# Fitting an antibody to a DUF1433 protein surface

A surface built from strands and loops poses a mixed chemical problem. Exposed backbone groups need precisely placed hydrogen-bond partners, hydrophobic patches need cover, and charged side chains must be paired or left in water. The target here was a DUF1433 domain-containing protein from Bacillaceae, and the binder was an antibody Fv. All structures and changes in binding were computed, and none was confirmed by experiment.

Target sequence: MNQQTYDDETIQKAMETAESYLKNNYKDIQSVEFDDKDFTSPMGGFLVTGKINGTAKFSVSMDNNFRVGSLGRGHGFPEEKDECKDKTCDY

Starting Fv: VH: EVQLVQSGAEVKKPGASVKVSCKASGYTFTDYDMHWVRQAPGQGLEWIGYIIPLFGLATYRRKFQGRVTMTADTSTSTVYMELSSLRSEDTAVYYCARVLPPSYFGFYFGYWGQGTLVTVSS VL: DVQVTQSPSSLSASVGDRVTITCRSSQSLLRSDGKNSLSWYLHKPGKAPQLLIYEASTRASGVPDRFSGSGSGTDFTLTISSLQPEDFATYYCQQYVDLKLTFGQGTKVEIK

The predicted pose of the binder on its target:
């Protein structure tokens, strides 16, 4: 039985967190477009997906405290910002 | 029962490529990321990167960026790791590894493949 | 990258001994939820690594209770309360903070 229930504000926060993570850690993020789907995870937390700059796919997972846990990057994804290559920048 | 079964040992010459497979069973393949870790002779464990099979998207350690490609085939529940431009330093046992389910925020590996020895020699 | 360094690099011990291995991180591994992003593995030649401890102190399923983990922030300890013949192996700590994970260099536990 899945016991996790999230309201729209919490899901919106997850989407905003994913965008903030991408923009703060990667160069040249011009646009972030979210897929039209349920981003909640049956394992708990959120799995946010979409495209950046109209072309490069992404997936960002995070826990219930909105701490990013994994990132998937599609073809053509921009490089990390130089200051973020040795550690994750704040988001 | 979760199982990760890898392809057999490989012997390659410098400059070649190798593709190691990891077939998963006992769980919903697309629910978990799959990591690759290697160990060269006399060395410690070294993380290579991971793939998210649901999307076919991967993240690689910077050292391997440009030489490694990870892919997933959901129809066979199999992940592949291909390493190109092989050097003698790439001689190692390569493991696939899956994270545990209780911590979404954790890269700790409760399930491992049996390992695949890749030998790079002239 | 966040570096983790183990001490000692090797040790010799007898069955029944209490063994302590330390892992020191270059940055804090303490998360906002109060948990630490550190795990411990056992690795024997010819075998896959085996997860012992995750989140610094949580024992993985099936791991005997002689294995325990402690510590927080930058300093962590794996303790084997009474070493058994199957425990002669190399042990690794691993950090997983900030999506960029690293392993310690390993600690080899050998029979005296």
């Amino acid at each position: 039985m899945n016991q996790q229930t999230y309201d729209d504000e919490t899901i919106q926060k997850a989407m905003e967190t994913a965008e903030s993570y991408l923009k703060n850690n990667y160069k040249d993020i011009q646009s972030v477009e979210f897929d039209d789907k349920d981003f909640t995870s049956p394992m708990g937390g959120f799995l946010v997906t979409g495209k950046i700059n109209g072309t490069a796919k992404f997936s960002v997972s995070m826990d219930n405290n909105f701490r990013v846990g994994s990132l998937g990057r599609g073809h053509g994804f921009p490089e990390e910002k130089d200051e973020c290559k040795d550690k994750t920048c704040d988001y | 029962e979760v199982q990760l079964v890898q392809s057999g040992a490989e012997v390659k010459k410098p400059g070649a490529s190798v593709k190691v497979s990891c077939k998963a069973s006992g769980y919903t393949f697309t629910d978990y990321d799959m990591h690759w870790v290697r160990q060269a002779p006399g060395q410690g464990l070294e993380w290579i990167g991971y793939i998210i099979p649901l999307f076919g998207l991967a993240t690689y350690r910077r050292k391997f960026q440009g030489r490694v490609t990870m892919t997933a085939d959901t129809s066979t529940s199999t992940v592949y790791m291909e390493l190109s431009s092989l050097r003698s330093e790439d001689t190692a046992v390569y493991y696939c590894a899956r994270v545990l389910p209780p911590s979404y925020f954790g890269f700790y590996f409760g399930y491992w493949g049996q390992g695949t020895l890749v030998t790079v020699s002239s | 990258d966040v570096q983790v360094t183990q001490s000692p690099s090797s040790l010799s011990a007898s069955v029944g001994d209490r063994v302590t291995i330390t892992c020191r991180s270059s940055q804090s591994l303490l998360r906002s939820d109060g948990k630490n992003s550190l795990s411990w593995y056992l690795h024997k030649p010819g075998k896959a690594p085996q997860l012992l401890i995750y989140e610094a102190s949580t024992r993985a399923s099936g791991v005997p209770d002689r294995f325990s983990g402690s510590g927080s922030g930058t300093d962590f300890t794996l303790t084997i309360s009474s070493l058994q013949p199957e425990d002669f192996a190399t042990y690794y700590c691993q950090q997983y903070v900030d999506l960029k994970l690293t392993f310690g260099q390993g600690t080899k536990v050998e029979i005296k």

Numbering is sequential along each chain and follows no antibody scheme. Binder residues are marked HC (heavy chain) or LC (light chain), and unmarked residues belong to the target. Each round was built on the running best and compared with it.

## 1. HC F55→Y

HC F55→Y ranked about level with the start and was not kept. Either ring at this CDR-H2 position rested on target strand residues L47, T49 and S59. The added hydroxyl found no hydrogen-bond partner, which may explain the tie.

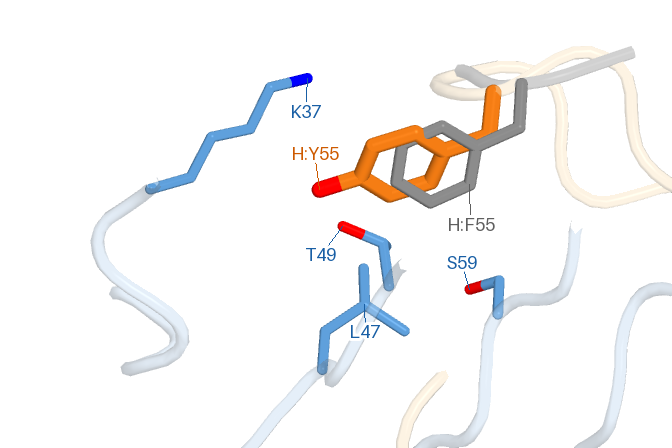
HC F55→Y beside target K37, L47, T49 and S59, with the old side chain gray, the new one orange and target residues blue. Only one of the repeated predictions is pictured each time, with dashes for its possible hydrogen bonds; only those that persist from model to model count as bonds in the text.

## 2. HC L57→I

HC L57→I was predicted to diminish binding and was dropped. The CDR-H2 leucine had nestled against target K57, F58, G72 and R73, whereas the variant could not be placed reliably. Isoleucine is the same size but branches nearer the backbone, so shape probably mattered.

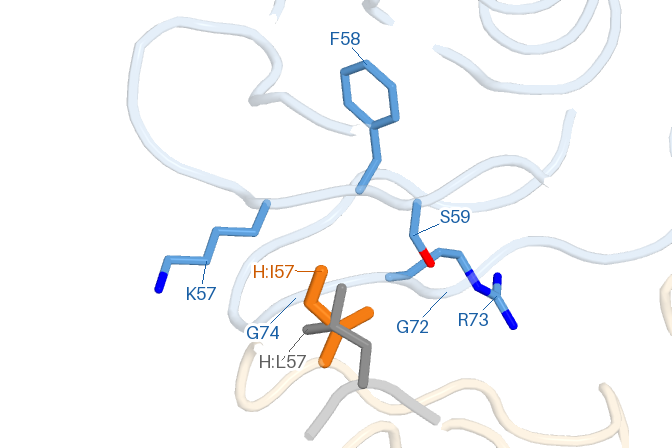
HC L57→I among target K57, F58, G72 and R73.

## 3. HC Y50→R + HC A58→G

HC Y50→R + HC A58→G underperformed in silico, and neither was retained. In CDR-H2, the tyrosine had covered target S70 and L71 and hydrogen-bonded to the L71 backbone, while the alanine had grazed G72 and R73. The variant's binding geometry was uncertain. Lost aromatic packing or a looser loop could each have been responsible.

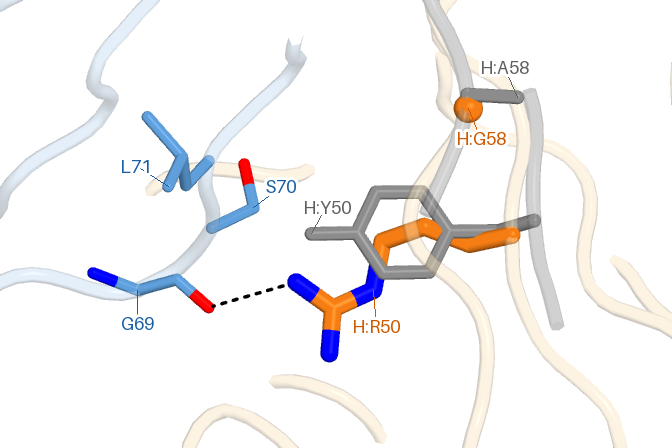
HC Y50→R + HC A58→G with target G69, S70 and L71.

## 4. HC L57→F

With HC L57→F, the Fv was less likely to bind, by the model, so leucine stayed. No dependable complex emerged. Taken with round 2, this suggested that the patch around target F58 and G72 suited leucine's particular shape, and that hydrophobicity alone was insufficient.

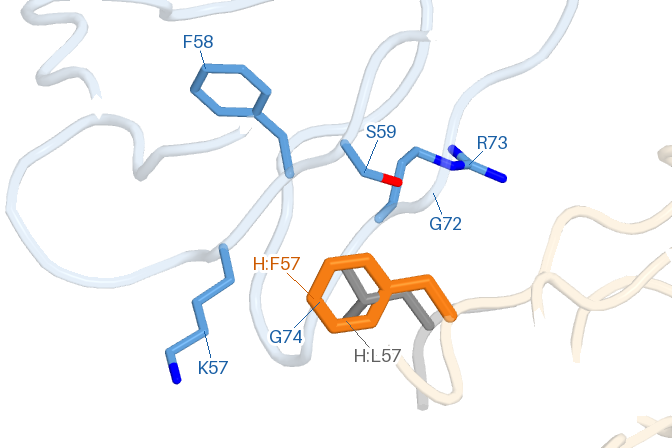
HC L57→F near target K57, F58, G72 and R73.

## 5. HC A58→L + HC F107→Y

HC A58→L + HC F107→Y ranked lower and was set aside. The alanine had sat beside target G72 and R73, and the CDR-H3 phenylalanine against G69 and S70. Both mutations added bulk, but without a trustworthy structure or separate variants, neither could be blamed alone.

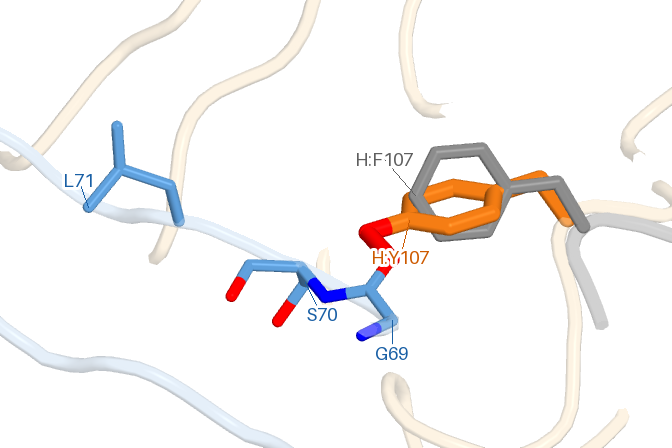
HC F107→Y next to target G69, S70 and L71.

## 6. LC R31→E

LC R31→E left predicted binding about unchanged and was not adopted. The CDR-L1 arginine had pressed against the like-charged target R67, and glutamate formed a salt bridge there instead. HC Y104 also gained contact with target L47, and LC Q27 with K87. Water may have screened the charges enough to make the reversal matter little.

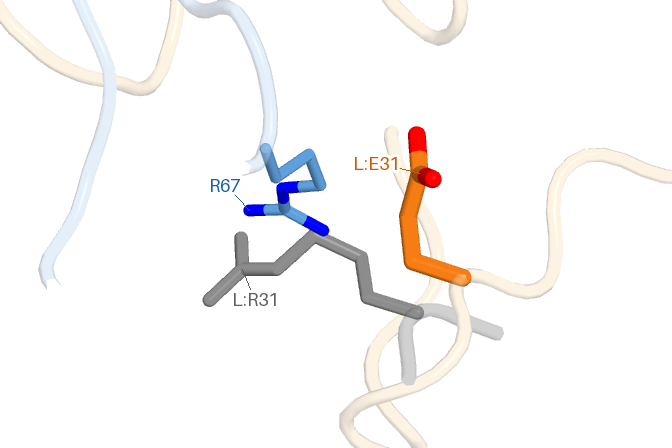
LC R31→E opposite target R67.

## 7. HC A58→S + HC Y104→G

HC A58→S + HC Y104→G was predicted to boost binding greatly and became the running best. Where alanine had only brushed the target, serine formed a backbone-to-backbone hydrogen bond with R73. In CDR-H3, glycine gave up the tyrosine's packing on target S61 and held no steady contact. The new bond was a plausible source of the gain, although this round could not separate the mutations.

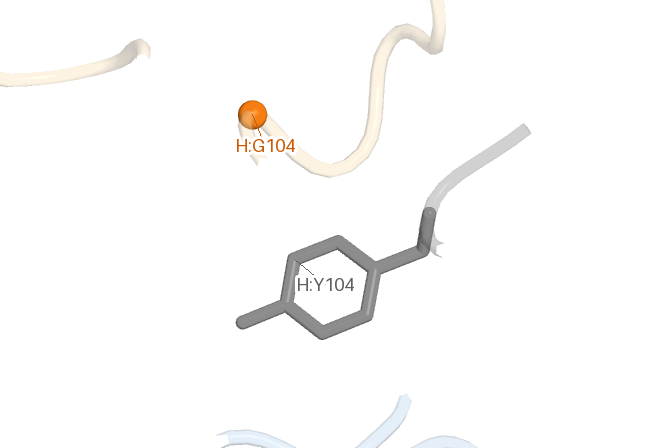
HC Y104→G, with the old binder overlaid on the new pose and no target residue near enough to draw.

## 8. HC T59→V

HC T59→V ranked far lower and was discarded. The CDR-H2 threonine had hydrogen-bonded to the backbone of target L71, and the variant had no well-defined placement. Valine nearly matches threonine in shape but lacks its hydroxyl, which pointed to that bond as an anchor.

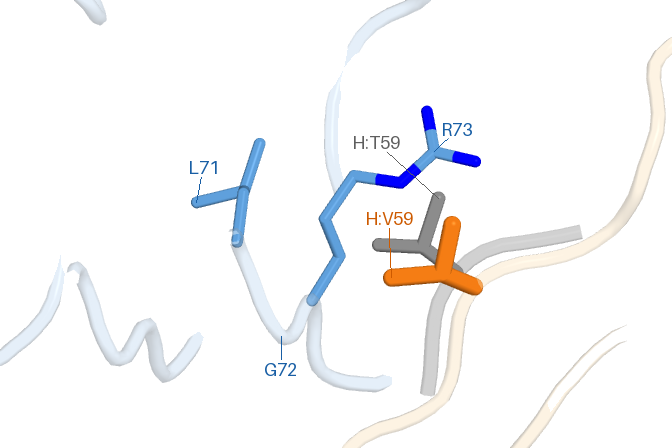
HC T59→V alongside target L71, G72 and R73.

## 9. LC K100→P

LC K100→P was predicted to diminish binding sharply, so lysine remained. This CDR-L3 residue had formed a salt bridge with target E80 and a hydrogen bond to the C84 backbone. Proline can supply neither and may also have distorted the loop, though the modelled complex was too uncertain to tell.

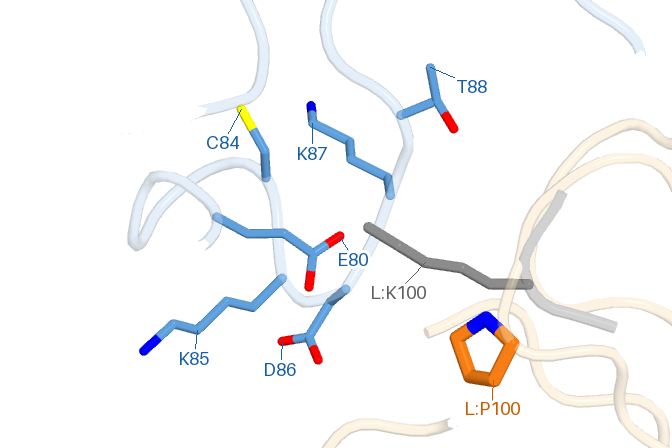
LC K100→P overlaid on the earlier design's pose, near target E80, C84, K85 and D86.

## 10. HC D33→L

HC D33→L performed about equally in silico and was not carried forward. Both residues at this CDR-H1 position only skimmed target S70, perhaps too lightly for their chemistry to count. Elsewhere, HC F105 reached target M62, and LC D1 lost its close approach to the like-charged D86.

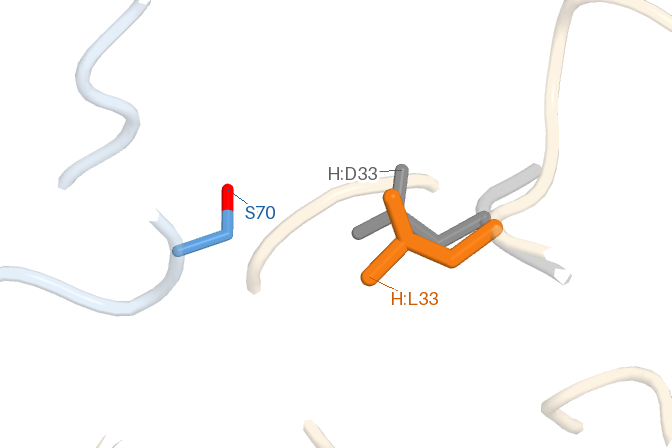
HC D33→L beside target S70.

## 11. LC D98→N + LC L99→Y

LC D98→N + LC L99→Y was about as likely to bind, by the model, and the running best stood. In CDR-L3, asparagine hydrogen-bonded to target T88, as the aspartate's backbone had. Leucine had touched target Y21, V68 and G69, while tyrosine lay against Y21, S70 and L71 and hydrogen-bonded to Y21 and Y26. These new bonds may only have repaid the cost of stripping water from polar groups.

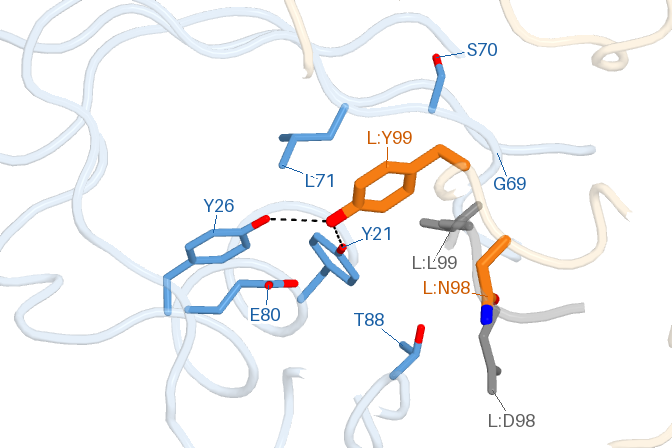
LC D98→N + LC L99→Y with target Y21, Y26, S70, L71 and T88.

## 12. HC S58→L

HC S58→L underperformed severely in silico and was rejected. Serine's backbone had paired with that of target R73, but no credible pose was found with leucine. A bulky side chain probably obstructed this close approach, a reading also consistent with round 5.

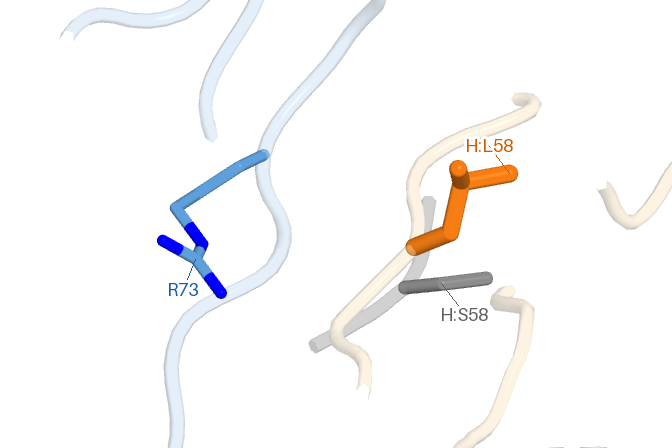
HC S58→L next to target R73.

## 13. HC F107→N

HC F107→N outperformed the running best in silico and replaced it. The phenylalanine by now made only glancing contact with target G69, whereas asparagine hydrogen-bonded to its backbone. Glycine leaves its main chain accessible, which likely suited a small amide. HC F105 gained packing on target G45 and LC Q27 on K87, while HC L57 lost contact with S59 and HC R62 lost its bond to K85.

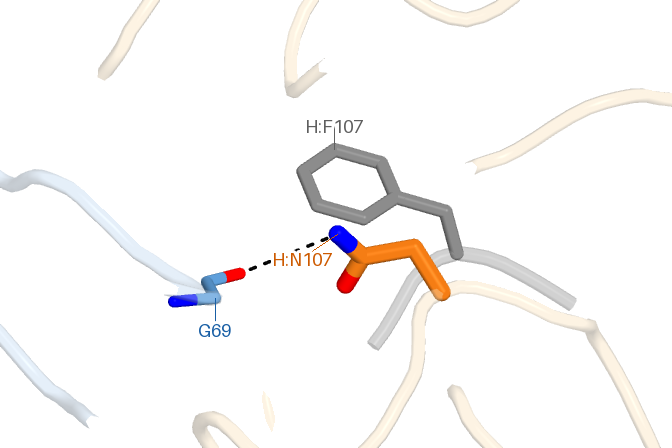
HC F107→N beside target G69.

## 14. HC F55→W

HC F55→W ranked lower, and phenylalanine was retained. Tryptophan still met target L47 and T49 but exchanged S59 for K37. Since tyrosine had been tolerated, the patch appeared to fit a single ring better than the larger indole.

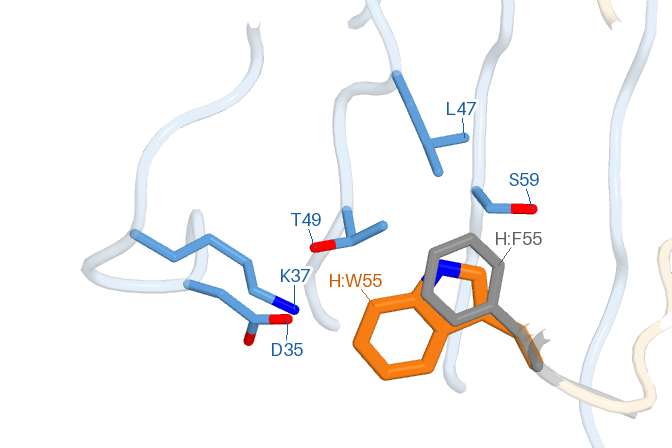
HC F55→W among target K37, L47, T49 and S59.

## 15. HC G104→Y

HC G104→Y, restoring the starting residue, was predicted to boost binding and was kept. Glycine had only skirted the surface. Tyrosine hydrogen-bonded to target S41 and spread across G44, G45, L47, S61, M62 and D63, far more than it had covered originally. HC L57 regained target S59, although HC S103 lost a bond to S61 and HC F105 left G44 and G45. The result suggested that serine had driven the gain in round 7, though the background had since changed.

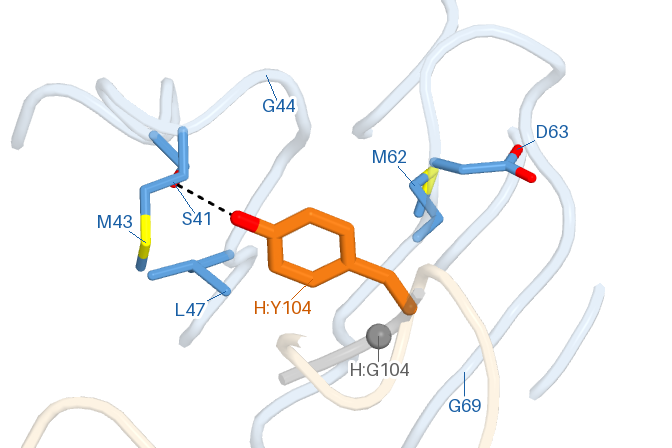
HC G104→Y with target S41, G44, L47, M62 and D63.

## 16. LC L99→V

LC L99→V made the Fv more likely to bind, by the model, and joined the running best. Packing shifted from target V68, G69 and S70 to G69, S70 and L71. LC D1 and LC Q27 gained hydrogen bonds to the backbones of target K85 and T88, respectively, and HC F105 recovered G44. Meanwhile, HC Y50 lost its packing on S70 and LC K100 its bond to K85. Valine may have let the light chain settle differently, but no single contact explained the gain.

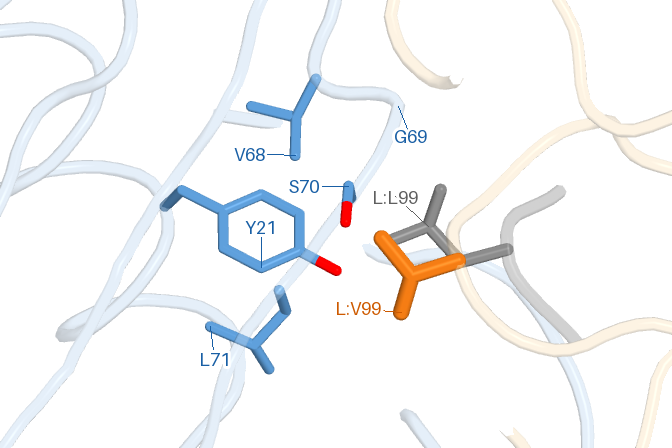
LC L99→V near target Y21, V68, G69, S70 and L71.

## 17. HC D31→E

HC D31→E made little difference to the ranking and was not kept. Both acids in CDR-H1 leaned on target M43, so the extra methylene apparently added nothing useful. LC V99 lost contact with target G69.

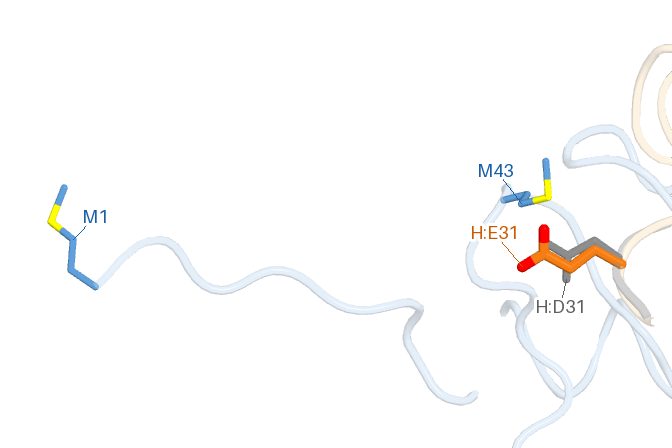
HC D31→E with target M1 and M43.

## The resulting design

The overall best came from round 16 and ranked far higher than the start in silico. It differed from the start by HC A58→S + HC F107→N + LC L99→V.

Final Fv: VH: EVQLVQSGAEVKKPGASVKVSCKASGYTFTDYDMHWVRQAPGQGLEWIGYIIPLFGLSTYRRKFQGRVTMTADTSTSTVYMELSSLRSEDTAVYYCARVLPPSYFGNYFGYWGQGTLVTVSS VL: DVQVTQSPSSLSASVGDRVTITCRSSQSLLRSDGKNSLSWYLHKPGKAPQLLIYEASTRASGVPDRFSGSGSGTDFTLTISSLQPEDFATYYCQQYVDVKLTFGQGTKVEIK

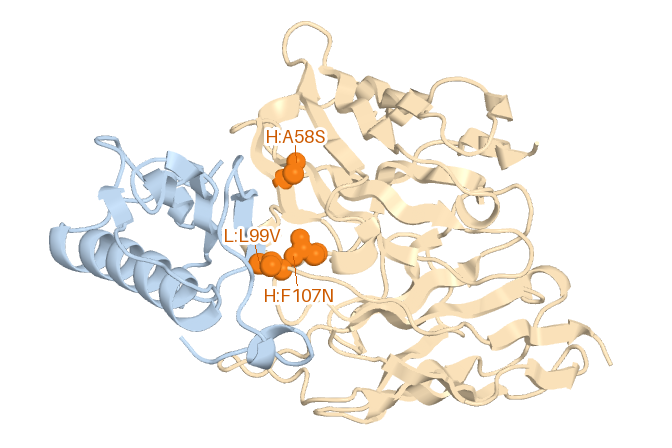
The whole final complex, with the target pale blue, the binder pale orange and side chains that differ from the start as orange spheres.

## What this target wants from a binder

The predictions favored hydrogen bonds along the backbone of the target strand from G69 to R73. These came from an amide at HC 107, hydroxyls on HC Y50 and HC T59, and the main chain of a small serine at HC 58. Around them, the preferred packing came from a single aromatic ring at HC 55, leucine at HC 57, tyrosine at HC 104 and a compact valine at LC 99. Lysine at LC 100 supplied a positive partner for target E80.

The largest predicted penalties followed adding bulk at HC 58, removing the hydroxyl at HC 59 and placing proline at LC 100. Isoleucine or phenylalanine at HC 57 and tryptophan at HC 55 were also disfavored. The mutations tried at HC 31, HC 33 and LC 31 made little predicted difference, even when one created a salt bridge.